The surface that the binder covers on integration host factor subunit alpha, a DNA-bending protein from Thermodesulfobacteriaceae, runs from the end of a helix through an acidic loop and onto strands bearing hydrophobic and aromatic side chains. The binder is an antibody Fv, with its VH and VL chains each numbered sequentially. All structures and binding outcomes here come from computation, and none has been measured in the lab.

Target sequence: MGKLTRKEILRELHERTGLSQRMLSQIVETLLEEMKKAFDLSEEIKISGFGTFIPVYTRPRQGRNLKTGERVAIPSFKKVLFHLSPTLRAELHNEKGK

Starting design: VH: EVKLVESGGGLVKPGGSLKLSCTASGIDIEIALMSWVRQIPEKRLEWVASIQYGDITDYPDSVKGRFTISRDNVRNILYLQMSSLRSEDTALYYCARPRRSDYWGQGTLVTVSS VL: DIVMTQAAFSNPVTLGTSASISCRSTKSVVDSNGNTNLYWYLQKPGQSPQLLIYQGSKRASGVPDRFSSSGSGTDFTLRISRVEAEDVGVYYCAQMLYIAPTFGGGTKLEIK

Predicted complex (target, then binder):
């Protein structure tokens, strides 16, 4: 009950648009597939007024196995950061019931 | 349309300094991974600097400590500050956005000669 | 760190036939997510490098399907079927496993 789920998003979309749940589910699946392709290609996703998903690479470094003391290599990997748009950030900081 | 235009190349004496610029349009250099790549005429390509989101940079040992990549996110300009220049730094310097969204400028020539 | 090796010249080819260009890396270019970080570029005479293949085998936008790439984590082959005169140039492989790419020495495609 304390989080917005895909099921709840689809319900709200159905009520607002009149489109069937099946059609809306297919649209959302396609959207998520396109986003996954972009992440796979290390491409950013900018959603104006909302935020930007930014793929970045971590630096390779040396770590240590705490049980053996042995050095282990920690390879570079891809992660995705999310940053709010300036508009949405301002709304979150300055909204006073307007 | 993405466009990358390098400038600031020229003739410089060994030990000297030079600052290259790359003016970008159609791409946000704050977010994109940006690189400088150089090429001695008819020789191989050599990467010399990269910057990614969050001002995380990297350089090969051949230029580390002498070259600094930076950017002006407001003006959308990428820079390469080069110092302690050597004759082996003579090359055509490309500004590039590598990977799938691949864009290269036309290059700016740096000649290090007495 | 990761060295990319190419022969400087391909075997000369007749227009309309196939050419193959090899690239070898000293270490695997497959990342921890299973993505192959191998790229192919063409530099035509007097031009900047142009992307042909990204992420091991995917063709860049506008690249004809007669270009293909295959291989494992350390050995890769760019294949050009039905070679055309405009395919002349130097072909570079590159690894981009992190933000520090390394390039092969380039292979010049020669036409008989």
């Amino acid at each position: 009950m304390g989080k917005l789920t895909r099921k709840e998003i689809l319900r709200e979309l159905h009520e607002r648009t009149g489109l069937s749940q099946r059609m809306l589910s297919q649209i959302v699946e396609t959207l998520l597939e396109e986003m996954k392709k972009a992440f796979d290609l290390s491409e950013e996703i900018k959603i104006s007024g909302f935020g930007t998903f930014i793929p970045v690479y971590t630096r390779p470094r040396q770590g240590r196995n705490l049980k053996t003391g042995e050095r282990v290599a920690i390879p570079s990997f891809k992660k995705v950061l999310f940053h709010l748009s300036p508009t949405l950030r301002a709304e979150l900081h300055n909204e006073k019931g307007k | 349309e993405v466009k990358l235009v390098e400038s600031g190349g020229g003739l410089v004496k060994p030990g000297g300094s030079l600052k290259l610029s790359c003016t970008a349009s159609g791409i946000d250099i704050e977010i994109a991974l940006m690189s400088w790549v150089r090429q001695i005429p008819e020789k191989r390509l050599e990467w010399v600097a990269s910057i990614q989101y969050g001002d995380i940079t990297d350089y090969p040992d051949s230029v580390k400590g002498r070259f600094t990549i930076s950017r002006d996110n407001v003006r959308n300009i990428l820079y390469l500050q080069m110092s302690s220049l050597r004759s082996e730094d003579t090359a055509l310097y490309y500004c590039a956005r590598p990977r799938r969204s691949d864009y290269w400028g036309q290059g700016t020539l740096v000649t290090v000669s007495s | 760190d990761i060295v990319m090796t190419q022969a400087a010249f391909s075997n000369p080819v007749t227009l309309g036939t196939s050419a193959s260009i090899s690239c070898r890396s000293t270490k695997s270019v497959v990342d921890s997510n299973g993505n192959t970080n191998l790229y192919w570029y063409l530099q035509k005479p007097g031009q900047s490098p142009q992307l042909l293949i990204y992420q091991g085998s995917k063709r860049a936008s506008g690249v004809p399907d007669r270009f293909s790439s295959s291989g494992s984590g350390t050995d890769f082959t760019l294949r050009i079927s039905r070679v055309e005169a405009e395919d002349v140039g130097v072909y570079y492989c590159a690894q981009m496993l992190y933000i520090a790419p390394t390039f092969g020495g380039g292979t010049k495609l020669e036409i008989k």

At the outset, VL Y54 and VL Q55 lie against target L41, and VL K58 pairs with target D40. In the acidic loop, target E43 and E44 form salt bridges with VH R100 and VH R97, respectively. On the strands, VH Y53 covers target I54, L81 and H83, while CDR-H2, CDR-H3 and CDR-L3 gather around target Y57. Each step mutates the best design so far, called the current lead.

Step 1, VL D31N + VL Y98E, is predicted to improve binding and gives the new lead. In CDR-L1, VL N31 makes a hydrogen bond to target D40, which the aspartate did not engage. An amide can donate to a carboxylate, whereas another acid tends to repel it. In CDR-L3, VL E98 stays against target Y57 but gives up the tyrosine's contacts with target P60 and S76. Nearby, VL N33 gains a hydrogen bond to target D40, and the VL L97 backbone gains one to target Y57. The mutations arrive together, so neither can take sole credit.

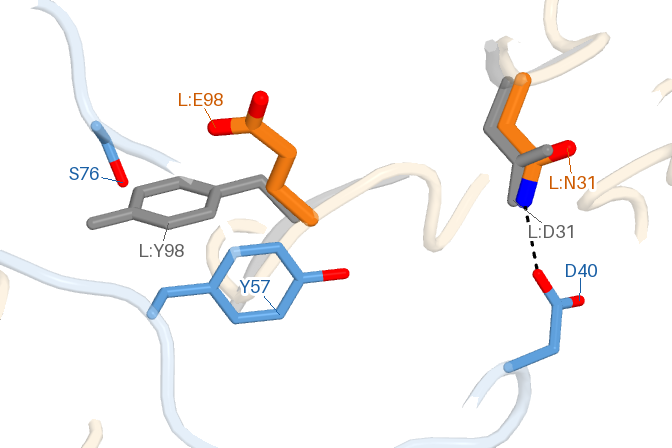
VL D31N + VL Y98E with target D40, Y57 and S76, showing old side chains in gray, new ones in orange and target residues in blue. Throughout, dashed lines are the polar contacts of just the one model drawn; some don't hold up in repeat predictions, and the text doesn't count them.

Step 2 is VH A32T, and it is predicted to be neutral. This CDR-H1 alanine only grazes target E44, while threonine offers a hydroxyl that hydrogen-bonds to it. However, VH S101 loses a hydrogen bond to target E43, so gain and loss may cancel. The lead is unchanged.

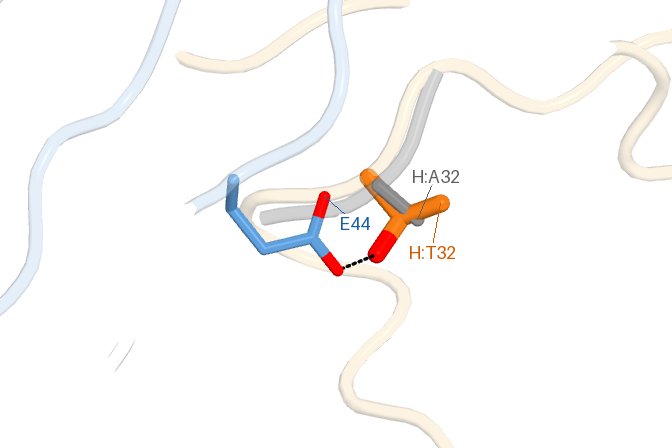
VH A32T beside target E44.

With VL K58N in step 3, predicted affinity rises, and the mutation is kept. In the current lead this CDR-L2 lysine no longer holds its original salt bridge, and the asparagine makes no lasting contact either. The contacts do not explain the gain.

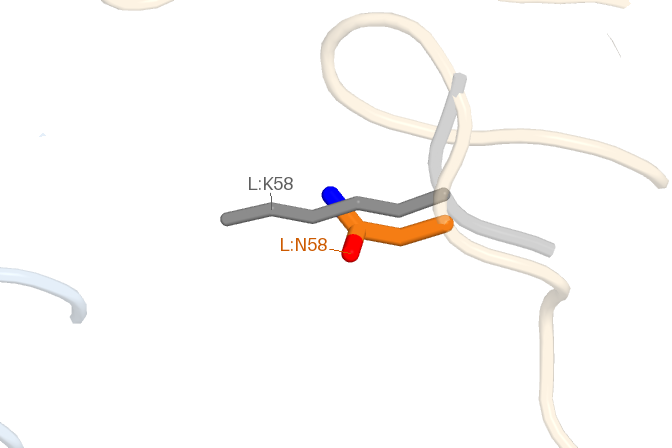
VL K58N, with no target residue close enough to draw.

Step 4 combines VH A32T + VL G56L and leaves predicted affinity about level, so neither is kept. VH T32 again bonds to target E44, while VL position 56 in CDR-L2 stays out of contact. The VH R100 backbone gains a hydrogen bond to target E43 as the VH S101 backbone loses one, and contacts with target S42 and T52 lapse. The interface seems to be rearranged without net benefit.

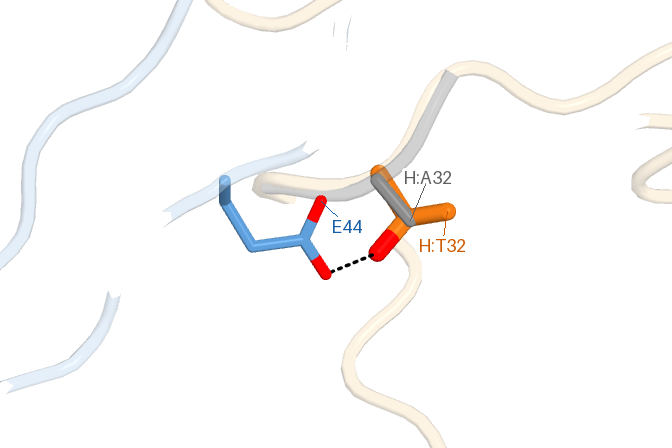
The VH A32T site and target E44.

Step 5, VL N35K, is predicted to impair binding and is discarded. The CDR-L1 asparagine rests against target D40 and hydrogen-bonds to it, whereas lysine hardly reaches it. VH R99 also loses its bond to target S42. An opposite charge looks attractive on paper, but a short, well-placed amide apparently suits this spot better than a long, flexible amine.

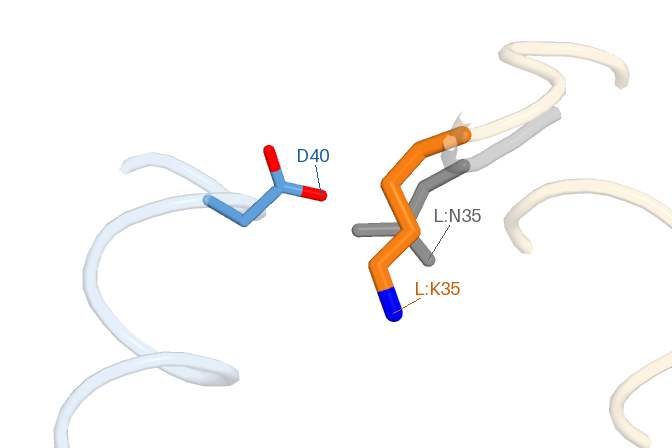
VL N35K next to target D40.

In step 6, VH Y53K is computed to be unfavorable, and the tyrosine stays. Its ring, in CDR-H2, spans target I54, L81 and H83, and the residue also hydrogen-bonds to that histidine. Lysine still touches target I54 and H83 but loses the leucine contact and the hydrogen bond. A narrow, charged chain is probably a poor cover for this largely hydrophobic patch.

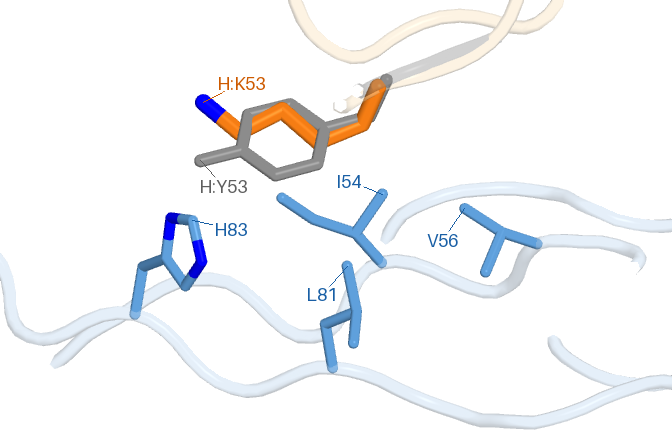
VH Y53K with target I54, V56, L81 and H83.

Step 7 introduces VH L33M + VH S101K + VL P101V, which is predicted to be beneficial and becomes the current lead. In CDR-H1, VH M33 reaches target Y57, which the leucine did not. In CDR-H3, VH K101 trades the serine's hydrogen bonds to target E43 for packing against it, bringing positive charge to the acidic loop. VL position 101 makes no stable contact before or after, and the VH D55 backbone gains a bond to target R59. The individual contributions cannot be separated.

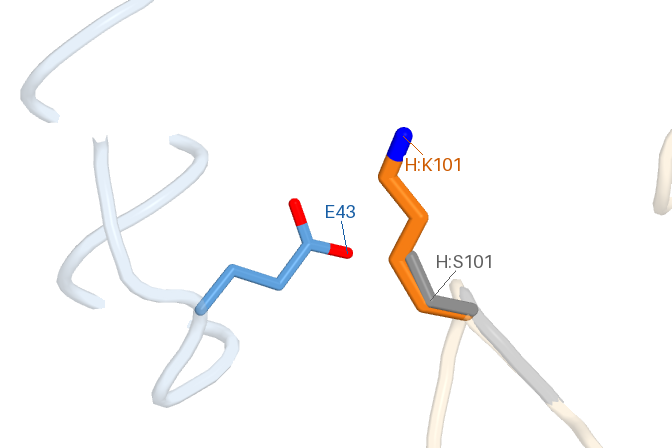
VH S101K beside target E43.

Step 8 applies VH Q52F + VH K101R + VL L97V, and predicted affinity falls. In CDR-H2, VH F52 still touches target Y57 but loses the glutamine's hydrogen bond to that residue's backbone and its packing with target V56. The backbone bond from VL position 97 to target Y57 also goes. VH R101 does gain a salt bridge with target E43, but the losses along the strand plausibly outweigh it. The set is dropped.

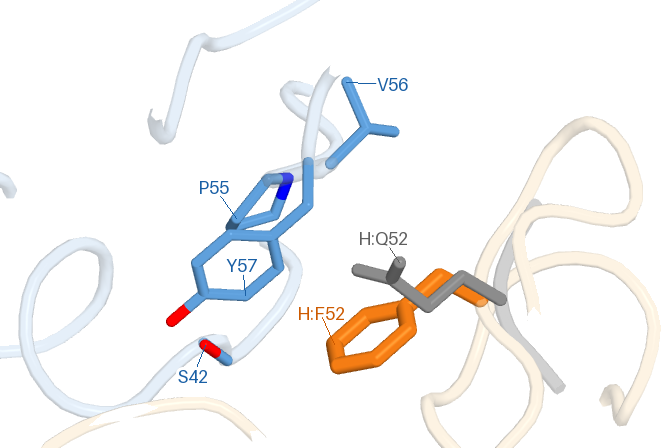
VH Q52F among target S42, P55, V56 and Y57.

VL Y54N, in step 9, is predicted to be strongly deleterious and is rejected. Although it is a framework residue, the tyrosine lies directly against target L41, and the smaller asparagine only brushes it. VL Y39 picks up contact with the leucine, while VL N33 loses its bond to target D40. The likely lesson is that this hydrophobic side chain needs the broad cover that the original ring supplies.

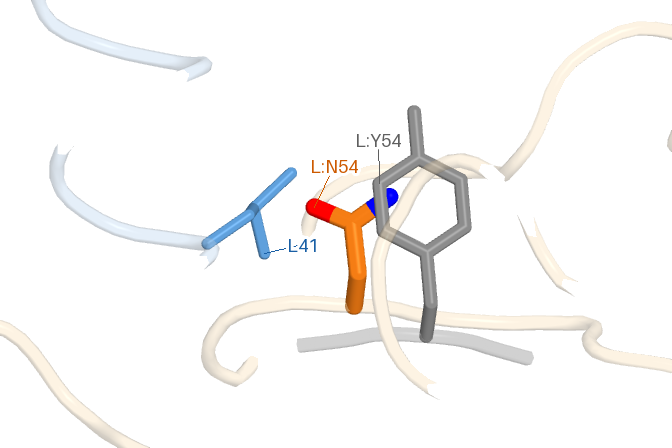
VL Y54N with target L41.

Step 10, VH K101L + VL N35K + VL E98Y, is computed to be highly unfavorable, so the lead stands. VH L101 still meets target E43 but has no complementary charge. VL K35 touches target D40 without the asparagine's hydrogen bond, and VL N31 loses its bond there too. VL Y98 regains contact with target S76. The result agrees with step 5, though the other mutations may add to the cost.

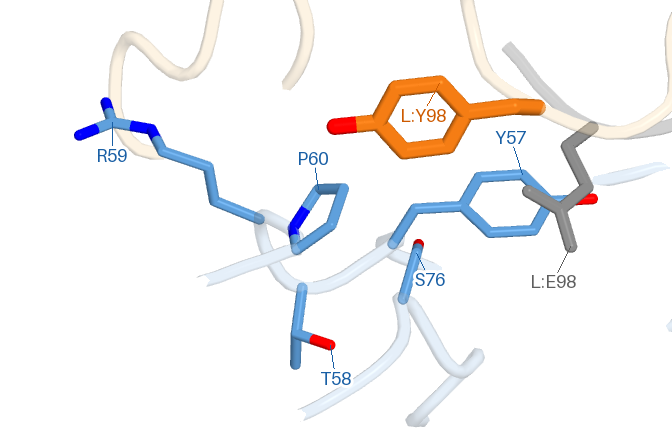
VL E98Y with target Y57, T58, R59, P60 and S76.

Step 11 makes VH D58K + VL I99V and is predicted to improve binding; both are carried forward. In CDR-L3, the shorter valine keeps the isoleucine's contact with target Y57. VH position 58 in CDR-H2 has no stable target contact with either charge. A longer-range electrostatic effect or a better fit is possible, but the contacts reveal no cause.

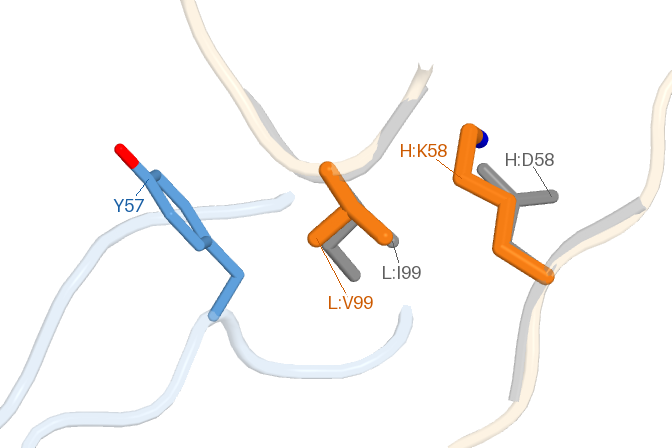
VH D58K + VL I99V, shown with target Y57.

In step 12, VH K101L + VL N37Q + VL E98Y is predicted to impair binding and is set aside. VL Q37 in CDR-L1 adds a hydrogen bond to target D40, and the other new residues preserve packing with target E43 and Y57. Against that, the lysine's charge disappears and the VL L97 backbone loses its bond to target Y57. VH K101L + VL E98Y also appears in step 10, which casts suspicion on the pair without isolating either member.

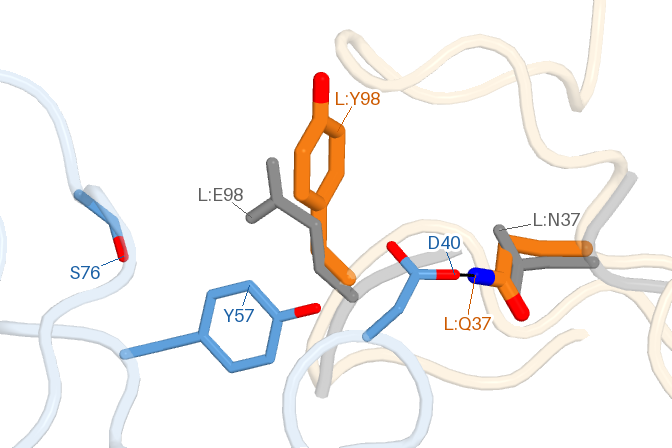
VL N37Q + VL E98Y with target D40, Y57 and S76.

Step 13, VH A32T + VL N33L, is predicted to be neutral and is not adopted. VH T32 bonds to target E44 while its neighbor VH I31 slips off target T52. In CDR-L1, VL L33 replaces a hydrogen bond to target D40 with simple packing, an exchange that seems tolerable in this combination.

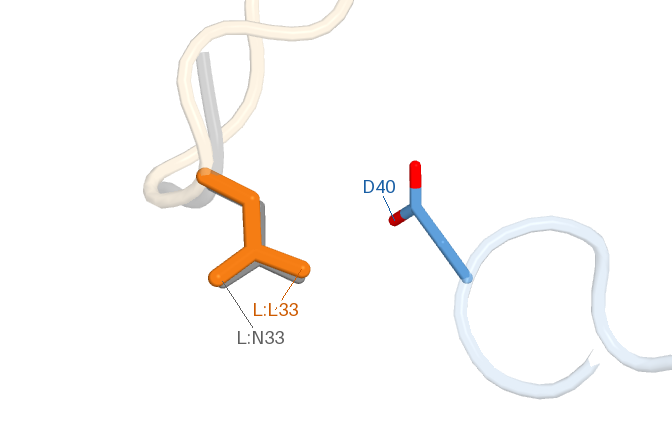
VL N33L beside target D40.

With VH P98I + VL N33L in step 14, predicted affinity hardly moves, and the lead stays. VH position 98 in CDR-H3 holds no contact as either residue. VL L33 makes the same exchange at target D40, VL N35 loses its packing there, and the VH G54 backbone gains a bond to target R59. This again suggests that the VL N33 hydrogen bond is dispensable.

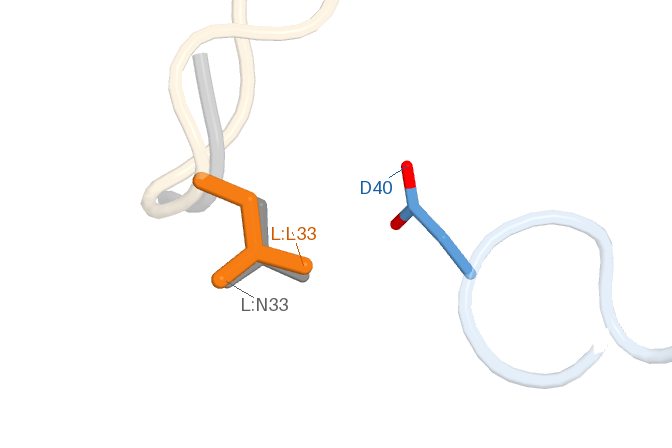
The VL N33L site and target D40.

Step 15 pairs VH A32T + VH P98I and is computed to make little difference, so neither is retained. The isoleucine remains out of contact, and the threonine's bond to target E44 again comes with the loss of VH I31 packing against target T52, possibly an even trade.

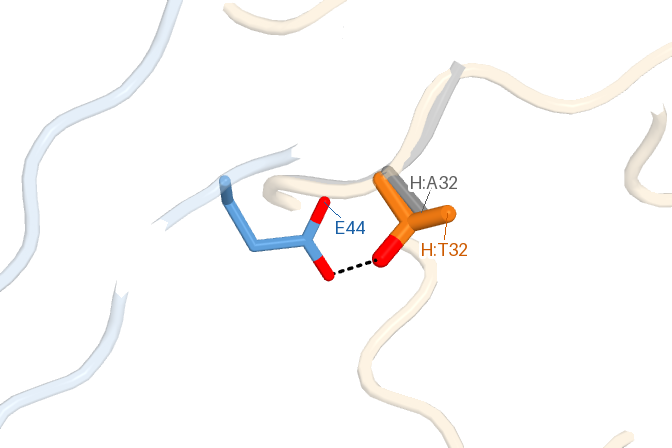
VH A32T next to target E44.

Step 16 brings in VH A32K + VH R99G + VL N31Y, and predicted affinity falls sharply. VH K32 forms a salt bridge with target E44, but VH R97 loses its own, so the acid merely changes partners. VH G99 gives up the arginine's light contacts with target D40, L41, S42 and Y57, and glycine may loosen CDR-H3. VL Y31 leaves target D40 to lie against target Y57 and K78, bonding to the latter's backbone. Any of these changes could contribute, and none is kept.

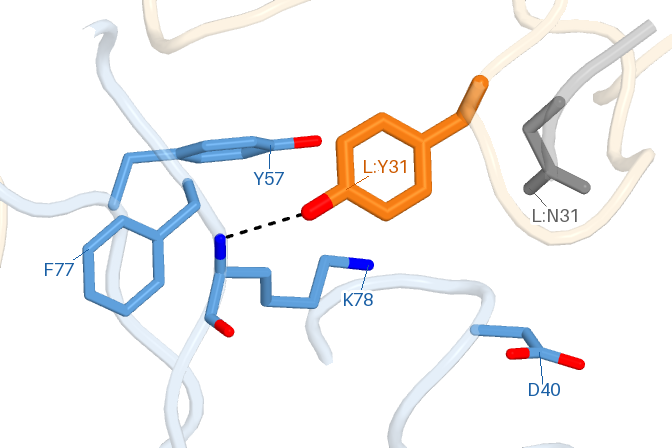
VL N31Y with target D40, Y57, F77 and K78.

In step 17, VH A32T + VL V29L is predicted to be neutral, leaving the lead in place. VL position 29 in CDR-L1 engages nothing on the target before or after. The familiar gain at target E44 and loss at target T52 recur, along with a VH G54 backbone bond to target R59.

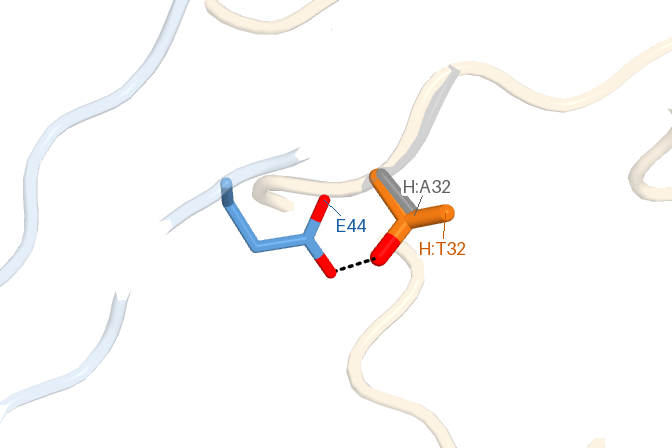
VH A32T shown with target E44.

Step 18, VL V29L + VL G56L, leaves predicted binding essentially unchanged and is not carried forward. Neither position settles against the target with its old or new side chain. The VH G54 backbone bond to target R59 appears again, with no evident benefit.

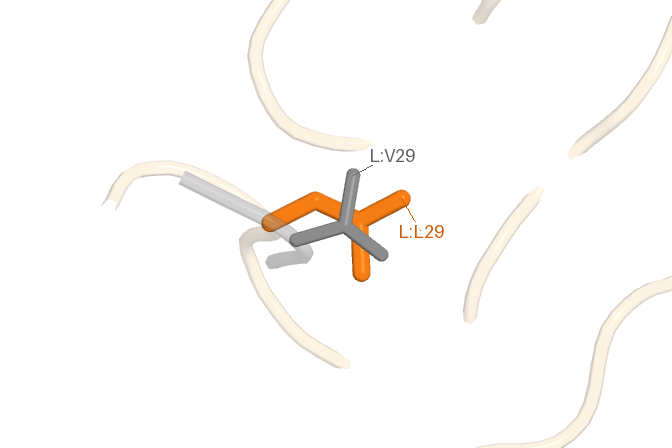
VL V29L, with no target residue near enough to show.

The best design is therefore the lead from step 11. It carries VH L33M + VH D58K + VH S101K and VL D31N + VL K58N + VL Y98E + VL I99V + VL P101V. It is predicted to bind far better than the starting design, and its interface is modelled with confidence.

Final design: VH: EVKLVESGGGLVKPGGSLKLSCTASGIDIEIAMMSWVRQIPEKRLEWVASIQYGDITKYPDSVKGRFTISRDNVRNILYLQMSSLRSEDTALYYCARPRRKDYWGQGTLVTVSS VL: DIVMTQAAFSNPVTLGTSASISCRSTKSVVNSNGNTNLYWYLQKPGQSPQLLIYQGSNRASGVPDRFSSSGSGTDFTLRISRVEAEDVGVYYCAQMLEVAVTFGGGTKLEIK

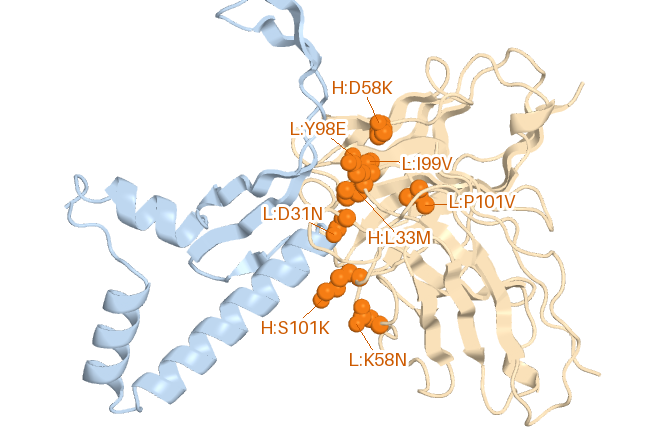
The whole final complex, with the target in pale blue, the binder in pale orange and side chains that differ from the start as orange spheres.

For this target, the predictions favor aromatic cover on the hydrophobic patches: VL Y54 against target L41, and VH Y53 across target I54, L81 and H83. Around target D40 they favor neutral hydrogen-bond donors, namely VL N31, VL N35 and VL Q55. The evidence is most direct for VL N35, while VL N33 appears replaceable by leucine. The acidic loop is best matched by positive side chains, with VH R100 and VH K101 at target E43 and VH R97 at target E44. Target Y57 is held by hydrogen bonds from VH Q52 and the VL L97 backbone and by packing from VL E98 and VL V99. Support for these last two regions comes from modelled contacts and combined mutations, so it is less certain.

The predictions argue against lysine at VL position 35 or VH position 53, and especially against shrinking VL Y54 to asparagine. They also give little reward to a new hydrogen bond or salt bridge that arrives as existing contacts are lost, so a mutation is best judged by what happens across the whole interface.